Designing a minibinder against a cytoplasmic protein from unclassified Bacillota

Target sequence: MRVAVSVFDLHIPGVTSLKGKRKVIKSLIHRLRNRFNLSVSEIGYQDLWQRAELGMAVVCYNGAGTDSILEQIFTFIEAENGIEIIATRSEHY

Starting binder sequence: MDLAERYARLSPAGQRAVRFLWRLLPGKSRETRERYFRVFMNNYLGEEEVEKMMKEFLKALEESQ

Computed backbone of the complex, before any changes:
């Protein structure tokens, strides 16, 4: 059994209010939970209009499995219009 | 050193990351390809090595199109 913890630092350039950002991020988190078996939360930049930090954890049978899930998550977020990935940091346990 | 040599020196996880980016980045702007290469590969390589590998990777990707 392996666990991967990952942090995604996101930019949302089309957002013009904190309420607008929170709506986008809440929707993204909901869709991530529907698509993947993961734990996910906004963990940083809660007060910034165009920035969000999402923390997540995934469990798989092995390290290749956690890597595959993280790649699928990256692809999913990258495909979202109006969201840019600024950085990621991942650790495996 | 060329892309093949740099790839061969990566860990299995790093090699997997390069193969993932090879599938992900075609069709994106040069700016987006550079950003995503850095974003993803910083998890596997130091900043200097990411820049060196990115140069060779993007060159090879453009030539394959």
């Amino acid at each position: 059994m392996r666990v991967a913890v990952s942090v995604f630092d996101l930019h949302i350039p089309g957002v013009t209010s904190l309420k607008g950002k929170r709506k986008v991020i809440k929707s993204l988190i909901h869709r991530l939970r529907n698509r993947f078996n993961l734990s996910v939360s906004e963990i940083g930049y809660q007060d910034l209009w165009q920035r969000a930090e999402l923390g997540m954890a995934v469990v798989c049978y092995n390290g290749a499995g956690t890597d595959s899930i993280l790649e699928q998550i990256f692809t999913f977020i990258e495909a979202e219009n109006g969201i840019e990935i600024i950085a990621t940091r991942s650790e495996h346990y | 050193m060329d892309l093949a040599e740099r790839y061969a020196r990566l860990s299995p996880a790093g090699q997997r990351a390069v193969r993932f980016l090879w599938r992900l980045l075609p069709g994106k702007s040069r700016e987006t390809r550079e950003r995503y290469f850095r974003v993803f590969m910083n998890n596997y390589l130091g900043e200097e090595e990411v820049e060196k590998m990115m140069k060779e990777f993007l060159k090879a990707l453009e030539e394959s199109q």

None of these binders has been made or tested, and all structures and binding effects are computed predictions.

Q: In design 1, would p.Arg16Lys + p.Lys28Ala tighten or loosen the starting binder's grip on the target?

A: Loosen it, by prediction. Arg16, in the binder's second helix, rests against target Asp67 and Ser68 and forms a salt bridge with Glu71, while the binder's loop residue Lys28 pairs with target Glu78. The variant has no reliable docked position. Lysine offers fewer hydrogen bonds than arginine and alanine has no charge, so either substitution could be responsible. The starting binder remains the running best.

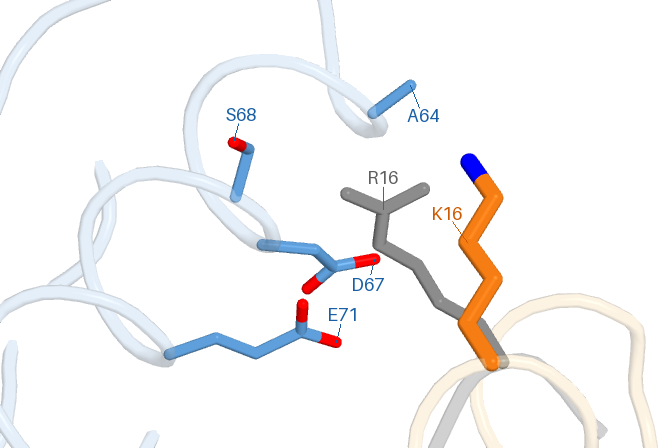
p.Arg16Lys laid onto the earlier design's pose, with the old side chain gray, the new one orange, and target Ala64, Asp67, Ser68 and Glu71 blue. Each close-up shows one of several predicted models, with close polar atoms joined by dashes; the description keeps to bonds found in a majority of the models.

Q: How does design 2, p.Tyr36Val + p.Val39Lys + p.Asn43Trp, compare with the running best in affinity?

A: Its predicted affinity falls short. All three positions lie in the binder's third helix. Tyr36 leans on target Phe74 and Glu78, Val39 meets Phe74, Ala87 and Thr88, and Asn43 hydrogen-bonds to Thr88 and the Ser90 backbone. The variant's placement is uncertain. Removing a ring while adding two long side chains beside the target's strand may spoil the fit.

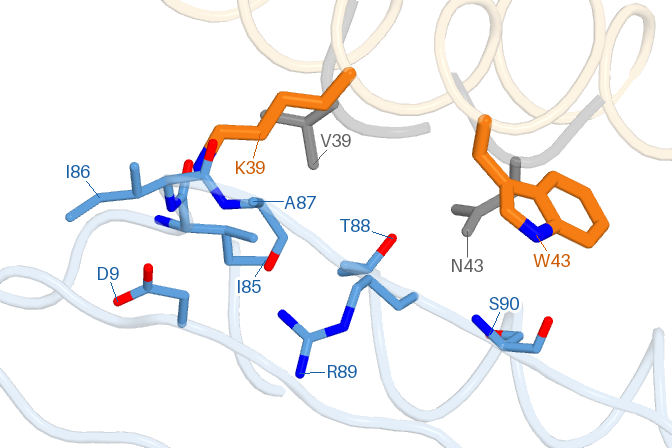
p.Val39Lys and p.Asn43Trp laid onto the earlier pose, near target Ile85 through Ser90.

Q: Does design 3, p.Ala13Glu + p.Tyr36Met + p.Val39Glu, improve complementarity with the target?

A: No, modelled binding worsens. Binder Ala13, in the second helix, only grazes target Asp67, and a glutamate there could repel that acid. The other substitutions remove the ring beside target Phe74 and put a charge where valine sat in largely nonpolar surroundings. No dependable complex emerges to separate these possibilities.

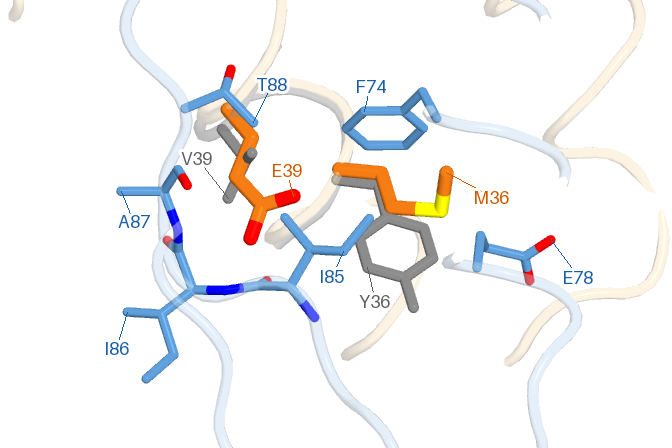
p.Val39Glu and p.Tyr36Met superposed on the earlier pose, with target Phe74, Glu78 and Ile85 through Thr88.

Q: Would design 4, p.Lys28Val + p.Tyr36Met + p.Asn43Tyr, strengthen or weaken the hold on the target?

A: Weaken it, the prediction says. Binder Lys28 and Tyr36 both meet target Glu78, and valine cannot supply the lysine's salt bridge. At binder position 43, tyrosine puts a bulky ring in place of the amide that bonds to the target's strand. The docking is unresolved, and the cost cannot be assigned to one substitution.

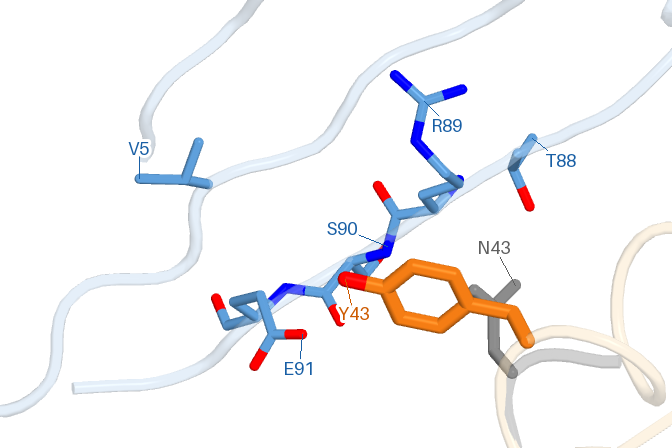
p.Asn43Tyr overlaid on the earlier pose, beside target Val5 and Thr88 through Glu91.

Q: Where does design 5, p.Arg16Glu, stand against the running best?

A: Below it in predicted affinity. The binder's arginine pairs with target Glu71 and lies against Asp67, so glutamate brings a negative charge to an already acidic patch. No convincing pose is found. A lost salt bridge and added repulsion are the likely reasons.

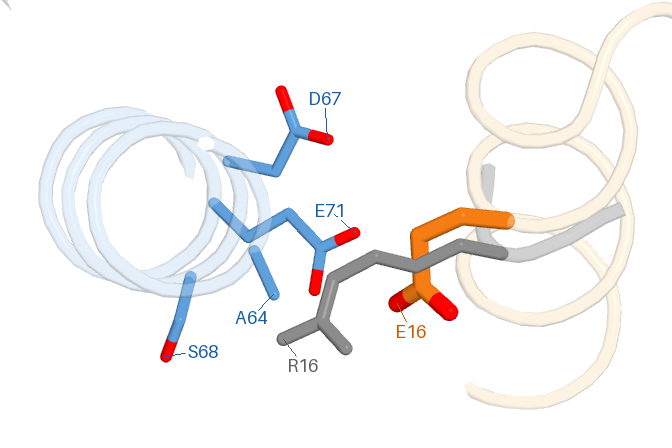
p.Arg16Glu with target Ala64, Asp67, Ser68 and Glu71.

Q: Does design 6, p.Asp2Thr + p.Val39Thr + p.Lys59Glu, make a better match with the target?

A: Yes, predicted binding improves, and this becomes the running best. Binder positions 2, near the chain's start, and 59, in the fourth helix, make no lasting target contact before or after. Thr39 gives up valine's nonpolar contacts and hydrogen-bonds to the backbone of target Thr88. Binder Arg35 also settles against target Ile86, and binder Tyr36 gains a hydrogen bond to target Glu78. Threonine, shaped like valine but bearing a hydroxyl, plausibly suits an exposed strand edge, though its share of the gain is not isolated.

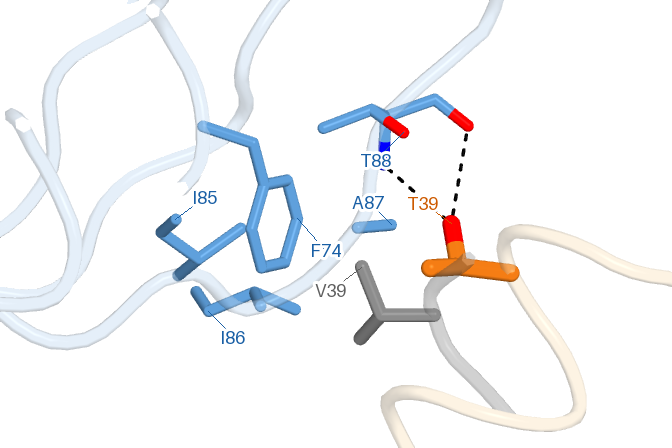
p.Val39Thr with target Phe74 and Ile85 through Thr88.

Q: Would p.Leu24Asp + p.Lys28Glu, design 7, tighten or loosen the grip?

A: Loosen it greatly, as modelled. Leu24, in the binder's second helix, covers target Phe74, and binder Lys28 forms a salt bridge with target Glu78. The variant cannot be placed with confidence. Aspartate is a poor partner for an aromatic face, and glutamate would repel Glu78, so both probably hurt.

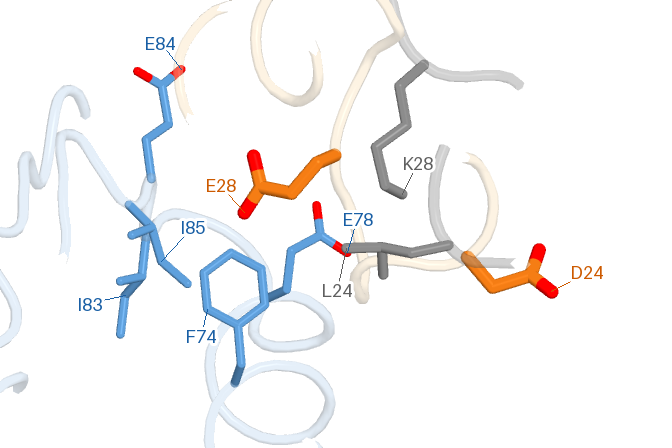
p.Leu24Asp and p.Lys28Glu laid onto the earlier pose, near target Phe74, Glu78 and Ile83 through Ile85.

Q: How does the affinity of design 8, p.Ala17Val, compare with that of the running best?

A: It is predicted to fall far short. Ala17, in the binder's second helix, has no persistent target contact, and the variant has no trustworthy pose, so contacts do not explain the result. Branched valine is less comfortable in a helix and might disturb the binder's own packing.

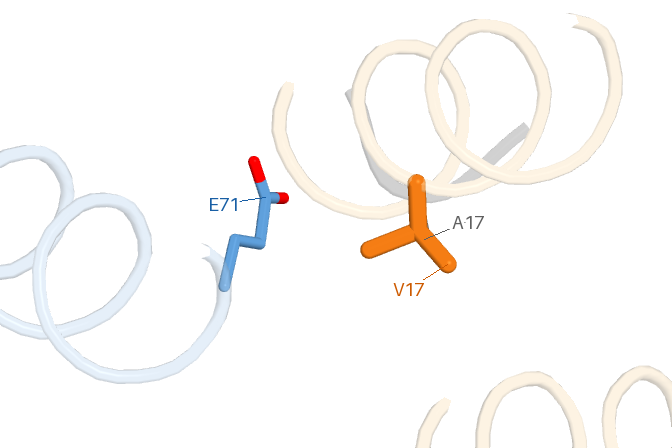
p.Ala17Val with target Glu71.

Q: Is complementarity improved in design 9, p.Ala13Leu + p.Tyr36Gly?

A: No, computed binding is much worse. Binder Tyr36 now lies against target Phe74, Glu78 and Ile85 and hydrogen-bonds to Glu78. Glycine removes that entire side chain and tends to destabilize helices. Leucine adds bulk where binder Ala13 just brushes target Asp67. With the docking uncertain, the missing tyrosine is only the likelier cause.

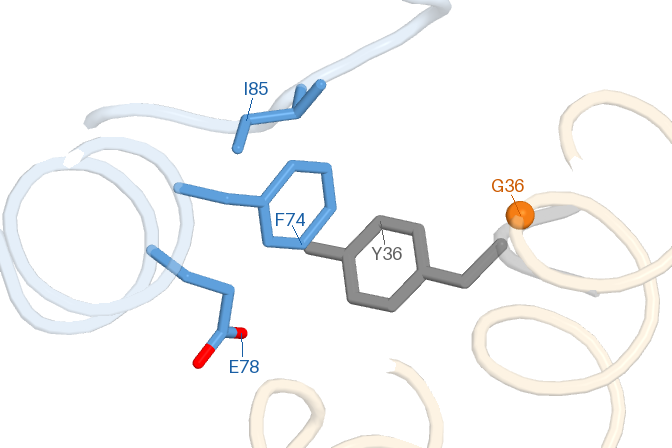
p.Tyr36Gly superposed on the earlier pose, with target Phe74, Glu78 and Ile85.

Q: Would design 10, p.Phe20Tyr, hold the target more tightly or more loosely?

A: Much more loosely, by prediction. Phe20, in the binder's second helix, presses against target Glu71 and Phe74. Tyrosine adds only a hydroxyl, yet the binder no longer finds a clear position. The ring's tip may sit where there is neither room nor a partner for a polar group.

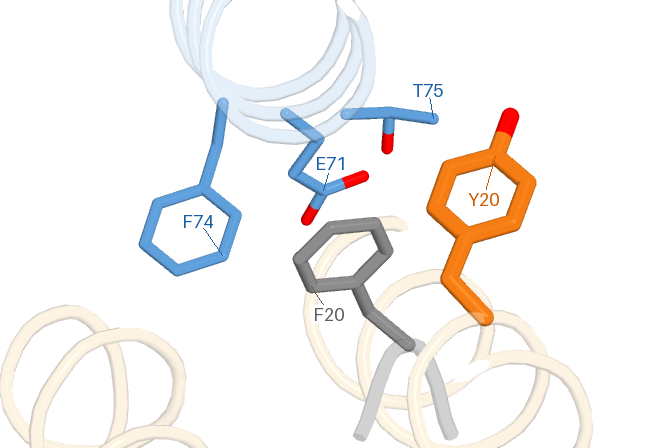
p.Phe20Tyr with target Glu71, Phe74 and Thr75.

Q: How does design 11, p.Arg16Phe + p.Phe40Leu, measure up to the running best?

A: Its expected affinity is far lower. Phenylalanine cannot reproduce the salt bridge from binder Arg16 to target Glu71. Leucine also offers less surface than Phe40, which meets target Phe74 from the binder's third helix. No reliable complex is obtained, and either loss could matter.

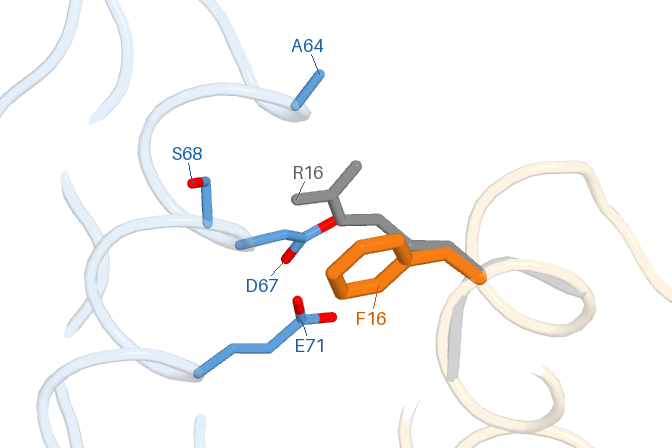
p.Arg16Phe overlaid on the earlier pose, with target Ala64, Asp67, Ser68 and Glu71.

Q: Does design 12, p.Met54Lys, improve the fit at the interface?

A: Yes, modelled binding improves, giving a new running best. Neither methionine nor lysine makes steady target contact from this spot in the binder's fourth helix. Elsewhere, binder Thr39 now touches target Ala87, binder Asn43 hydrogen-bonds to the target's Ser90 backbone, and binder Tyr44 bonds to target Asp67. The hydrogen bond from binder Tyr36 to target Glu78 disappears. The effect looks indirect, perhaps a shift in how the helices sit, and the contacts do not reveal its cause.

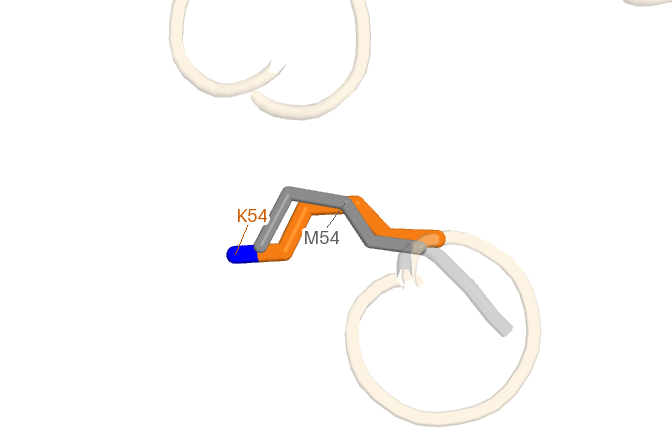
p.Met54Lys, with no target residue close enough to be drawn.

Q: Would p.Phe20Arg, design 13, firm up or slacken the grip?

A: Slacken it sharply, according to the prediction. Binder Phe20 lies against target Glu71 and Phe74. Arginine could in principle pair with the glutamate, but no credible pose results. A flexible, charged side chain seems unable to replace the packing of the nonpolar ring.

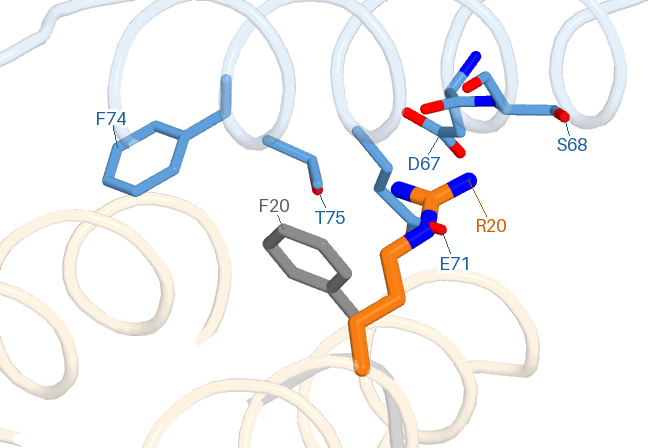
p.Phe20Arg laid onto the earlier pose, with target Asp67, Ser68, Glu71, Phe74 and Thr75.

Q: How does design 14, p.Arg16Asn, compare in affinity with the running best?

A: It trails far behind in predicted affinity. Binder Arg16 here hydrogen-bonds to target Ser68 as well as pairing with Glu71, and the variant's placement is unsettled. Asparagine can form hydrogen bonds but is short and neutral. Merely avoiding a negative charge is apparently not enough: the position seems to need arginine's reach and positive charge.

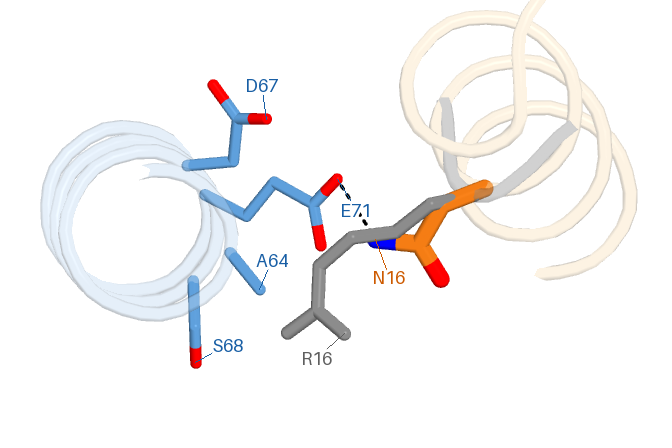
p.Arg16Asn with target Ala64, Asp67, Ser68 and Glu71.

Q: Does design 15, p.Ser11Asp + p.Phe40Trp, improve complementarity?

A: Yes, predicted binding improves greatly, and both substitutions enter the running best. Binder position 11, in a loop, has no lasting target contact either way. Where binder Phe40 met only target Phe74, Trp40 reaches Leu70, Glu71, Phe74 and Thr88, and binder Asn43 gains contact with target Arg89. The larger ring probably fills space between the target's helix and strand. Tryptophan is the likelier source of the gain, although it is never tried without Asp11.

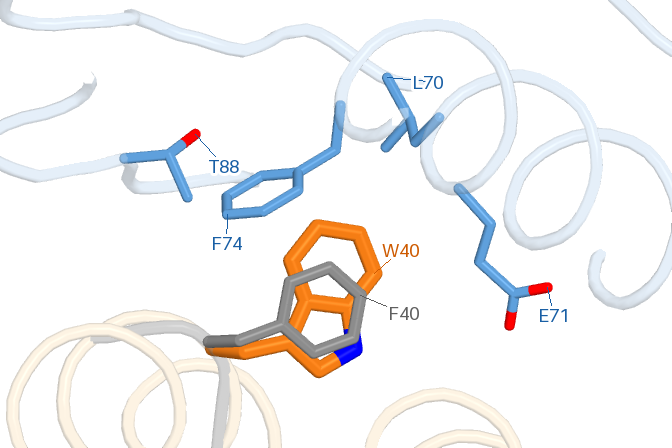
p.Phe40Trp with target Leu70, Glu71, Phe74 and Thr88.

Q: Would design 16, p.Phe20Leu, tighten or loosen the hold on the target?

A: Loosen it a great deal, as computed. Leucine keeps binder position 20 nonpolar but lacks the flat ring that rests on target Glu71 and Phe74, and the docking becomes doubtful. Together with the tyrosine and arginine results, this suggests that the site needs phenylalanine's shape as well as its nonpolar character.

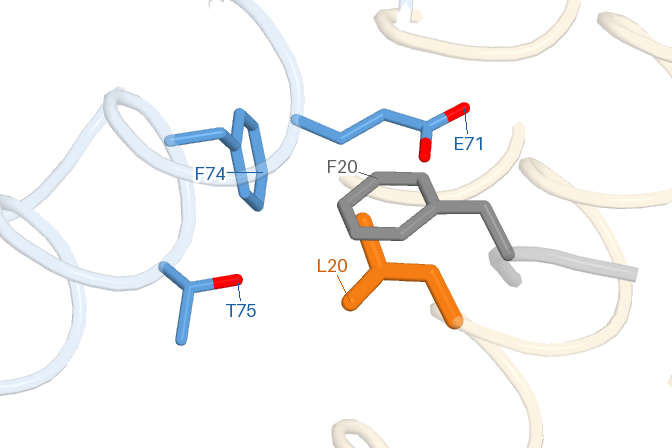
p.Phe20Leu with target Glu71, Phe74 and Thr75.

Q: Where does design 17, p.Thr39Ser + p.Tyr44Lys, stand relative to the running best?

A: Far below it in modelled affinity. Binder Thr39 touches target Ala87 and bonds to the Thr88 backbone, while Tyr44, also in the binder's third helix, bonds to target Asp67. Serine keeps a hydroxyl and lysine could attract the aspartate, yet no dependable pose remains. The missing methyl group, the missing ring or both may be important for packing.

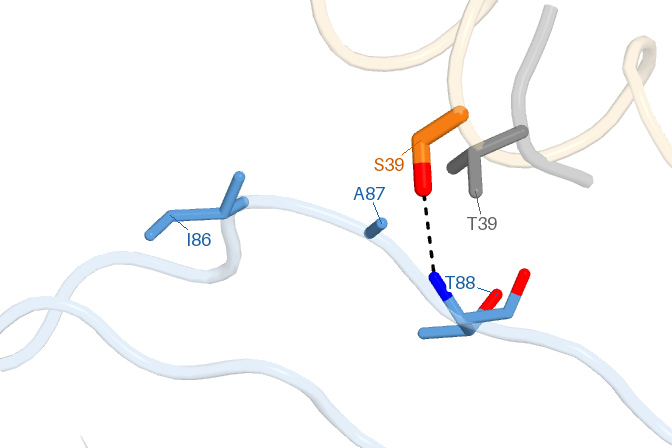
p.Thr39Ser with target Ile86, Ala87 and Thr88.

Q: Does design 18, p.Arg16Tyr + p.Asn43His, suit the target's surface better?

A: No, binding is predicted to worsen markedly. Tyrosine gives up the ion pair between binder Arg16 and target Glu71. Binder Asn43 nestles against target Arg89 and Ser90 and bonds to the Ser90 backbone, a geometry histidine may not match. The variant's position is uncertain, and the other results at position 16 suggest that losing arginine could suffice.

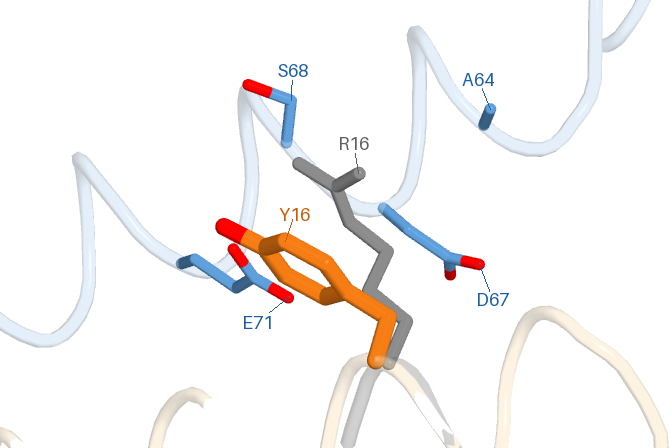
p.Arg16Tyr superposed on the earlier pose, with target Ala64, Asp67, Ser68 and Glu71.

Q: Would design 19, p.Phe20Leu + p.Leu24Ile + p.Lys28Arg, tighten or loosen the grip?

A: Loosen it considerably, by prediction. Binder Phe20 and Leu24 both lie on target Phe74, and binder Lys28 pairs with target Glu78. Isoleucine and arginine preserve the general chemistry, but no secure pose appears. Since p.Phe20Leu alone is already very costly, this shows only that the other two do not rescue it.

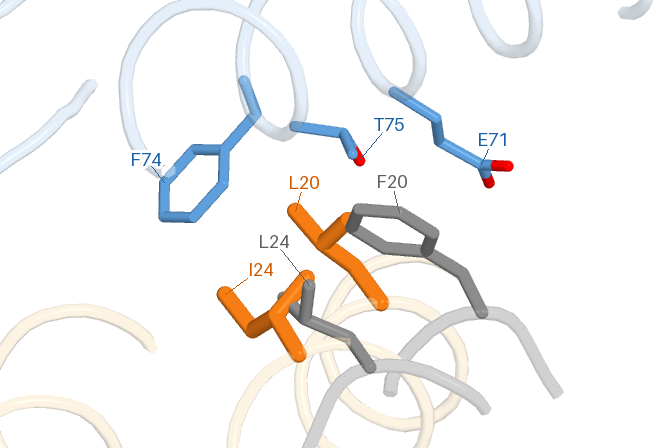
p.Phe20Leu and p.Leu24Ile with target Glu71, Phe74 and Thr75.

The best design overall is design 15, which carries p.Asp2Thr + p.Ser11Asp + p.Val39Thr + p.Phe40Trp + p.Met54Lys + p.Lys59Glu. It has a confidently modelled interface and is predicted to bind far better than the starting binder.

Final binder sequence: MTLAERYARLDPAGQRAVRFLWRLLPGKSRETRERYFRTWMNNYLGEEEVEKMKKEFLEALEESQ

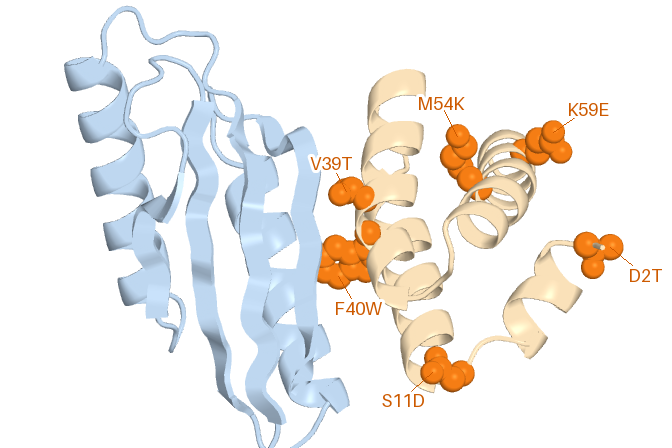
The whole final complex, with the target pale blue, the binder pale orange, and side chains that differ from the start as orange spheres.

The predictions favor a binder that surrounds target Phe74 with nonpolar and aromatic side chains: phenylalanine at binder position 20, leucine at 24, tyrosine at 36 and tryptophan at 40, which also reaches toward the target's strand. They favor positive partners for the acids on the target's helix, with binder Arg16 at Glu71 and binder Lys28 at Glu78, along with a hydrogen bond from binder Tyr44 to Asp67. Along the target's strand, they favor hydrogen bonds to the backbone, from compact Thr39 and Asn43 to target Thr88 and Ser90, and from binder Arg35 to target Ile85. Away from the interface, Lys54 helps for reasons that remain unclear.

Single substitutions argue most directly against replacing binder Arg16 or Phe20, or putting valine in place of Ala17. Less certainly, because they are tested only in combination, the predictions also discourage acids at binder positions 24 and 28, loss of the ring at 36, 40 or 44, charged residues at 39, and bulky rings at 43.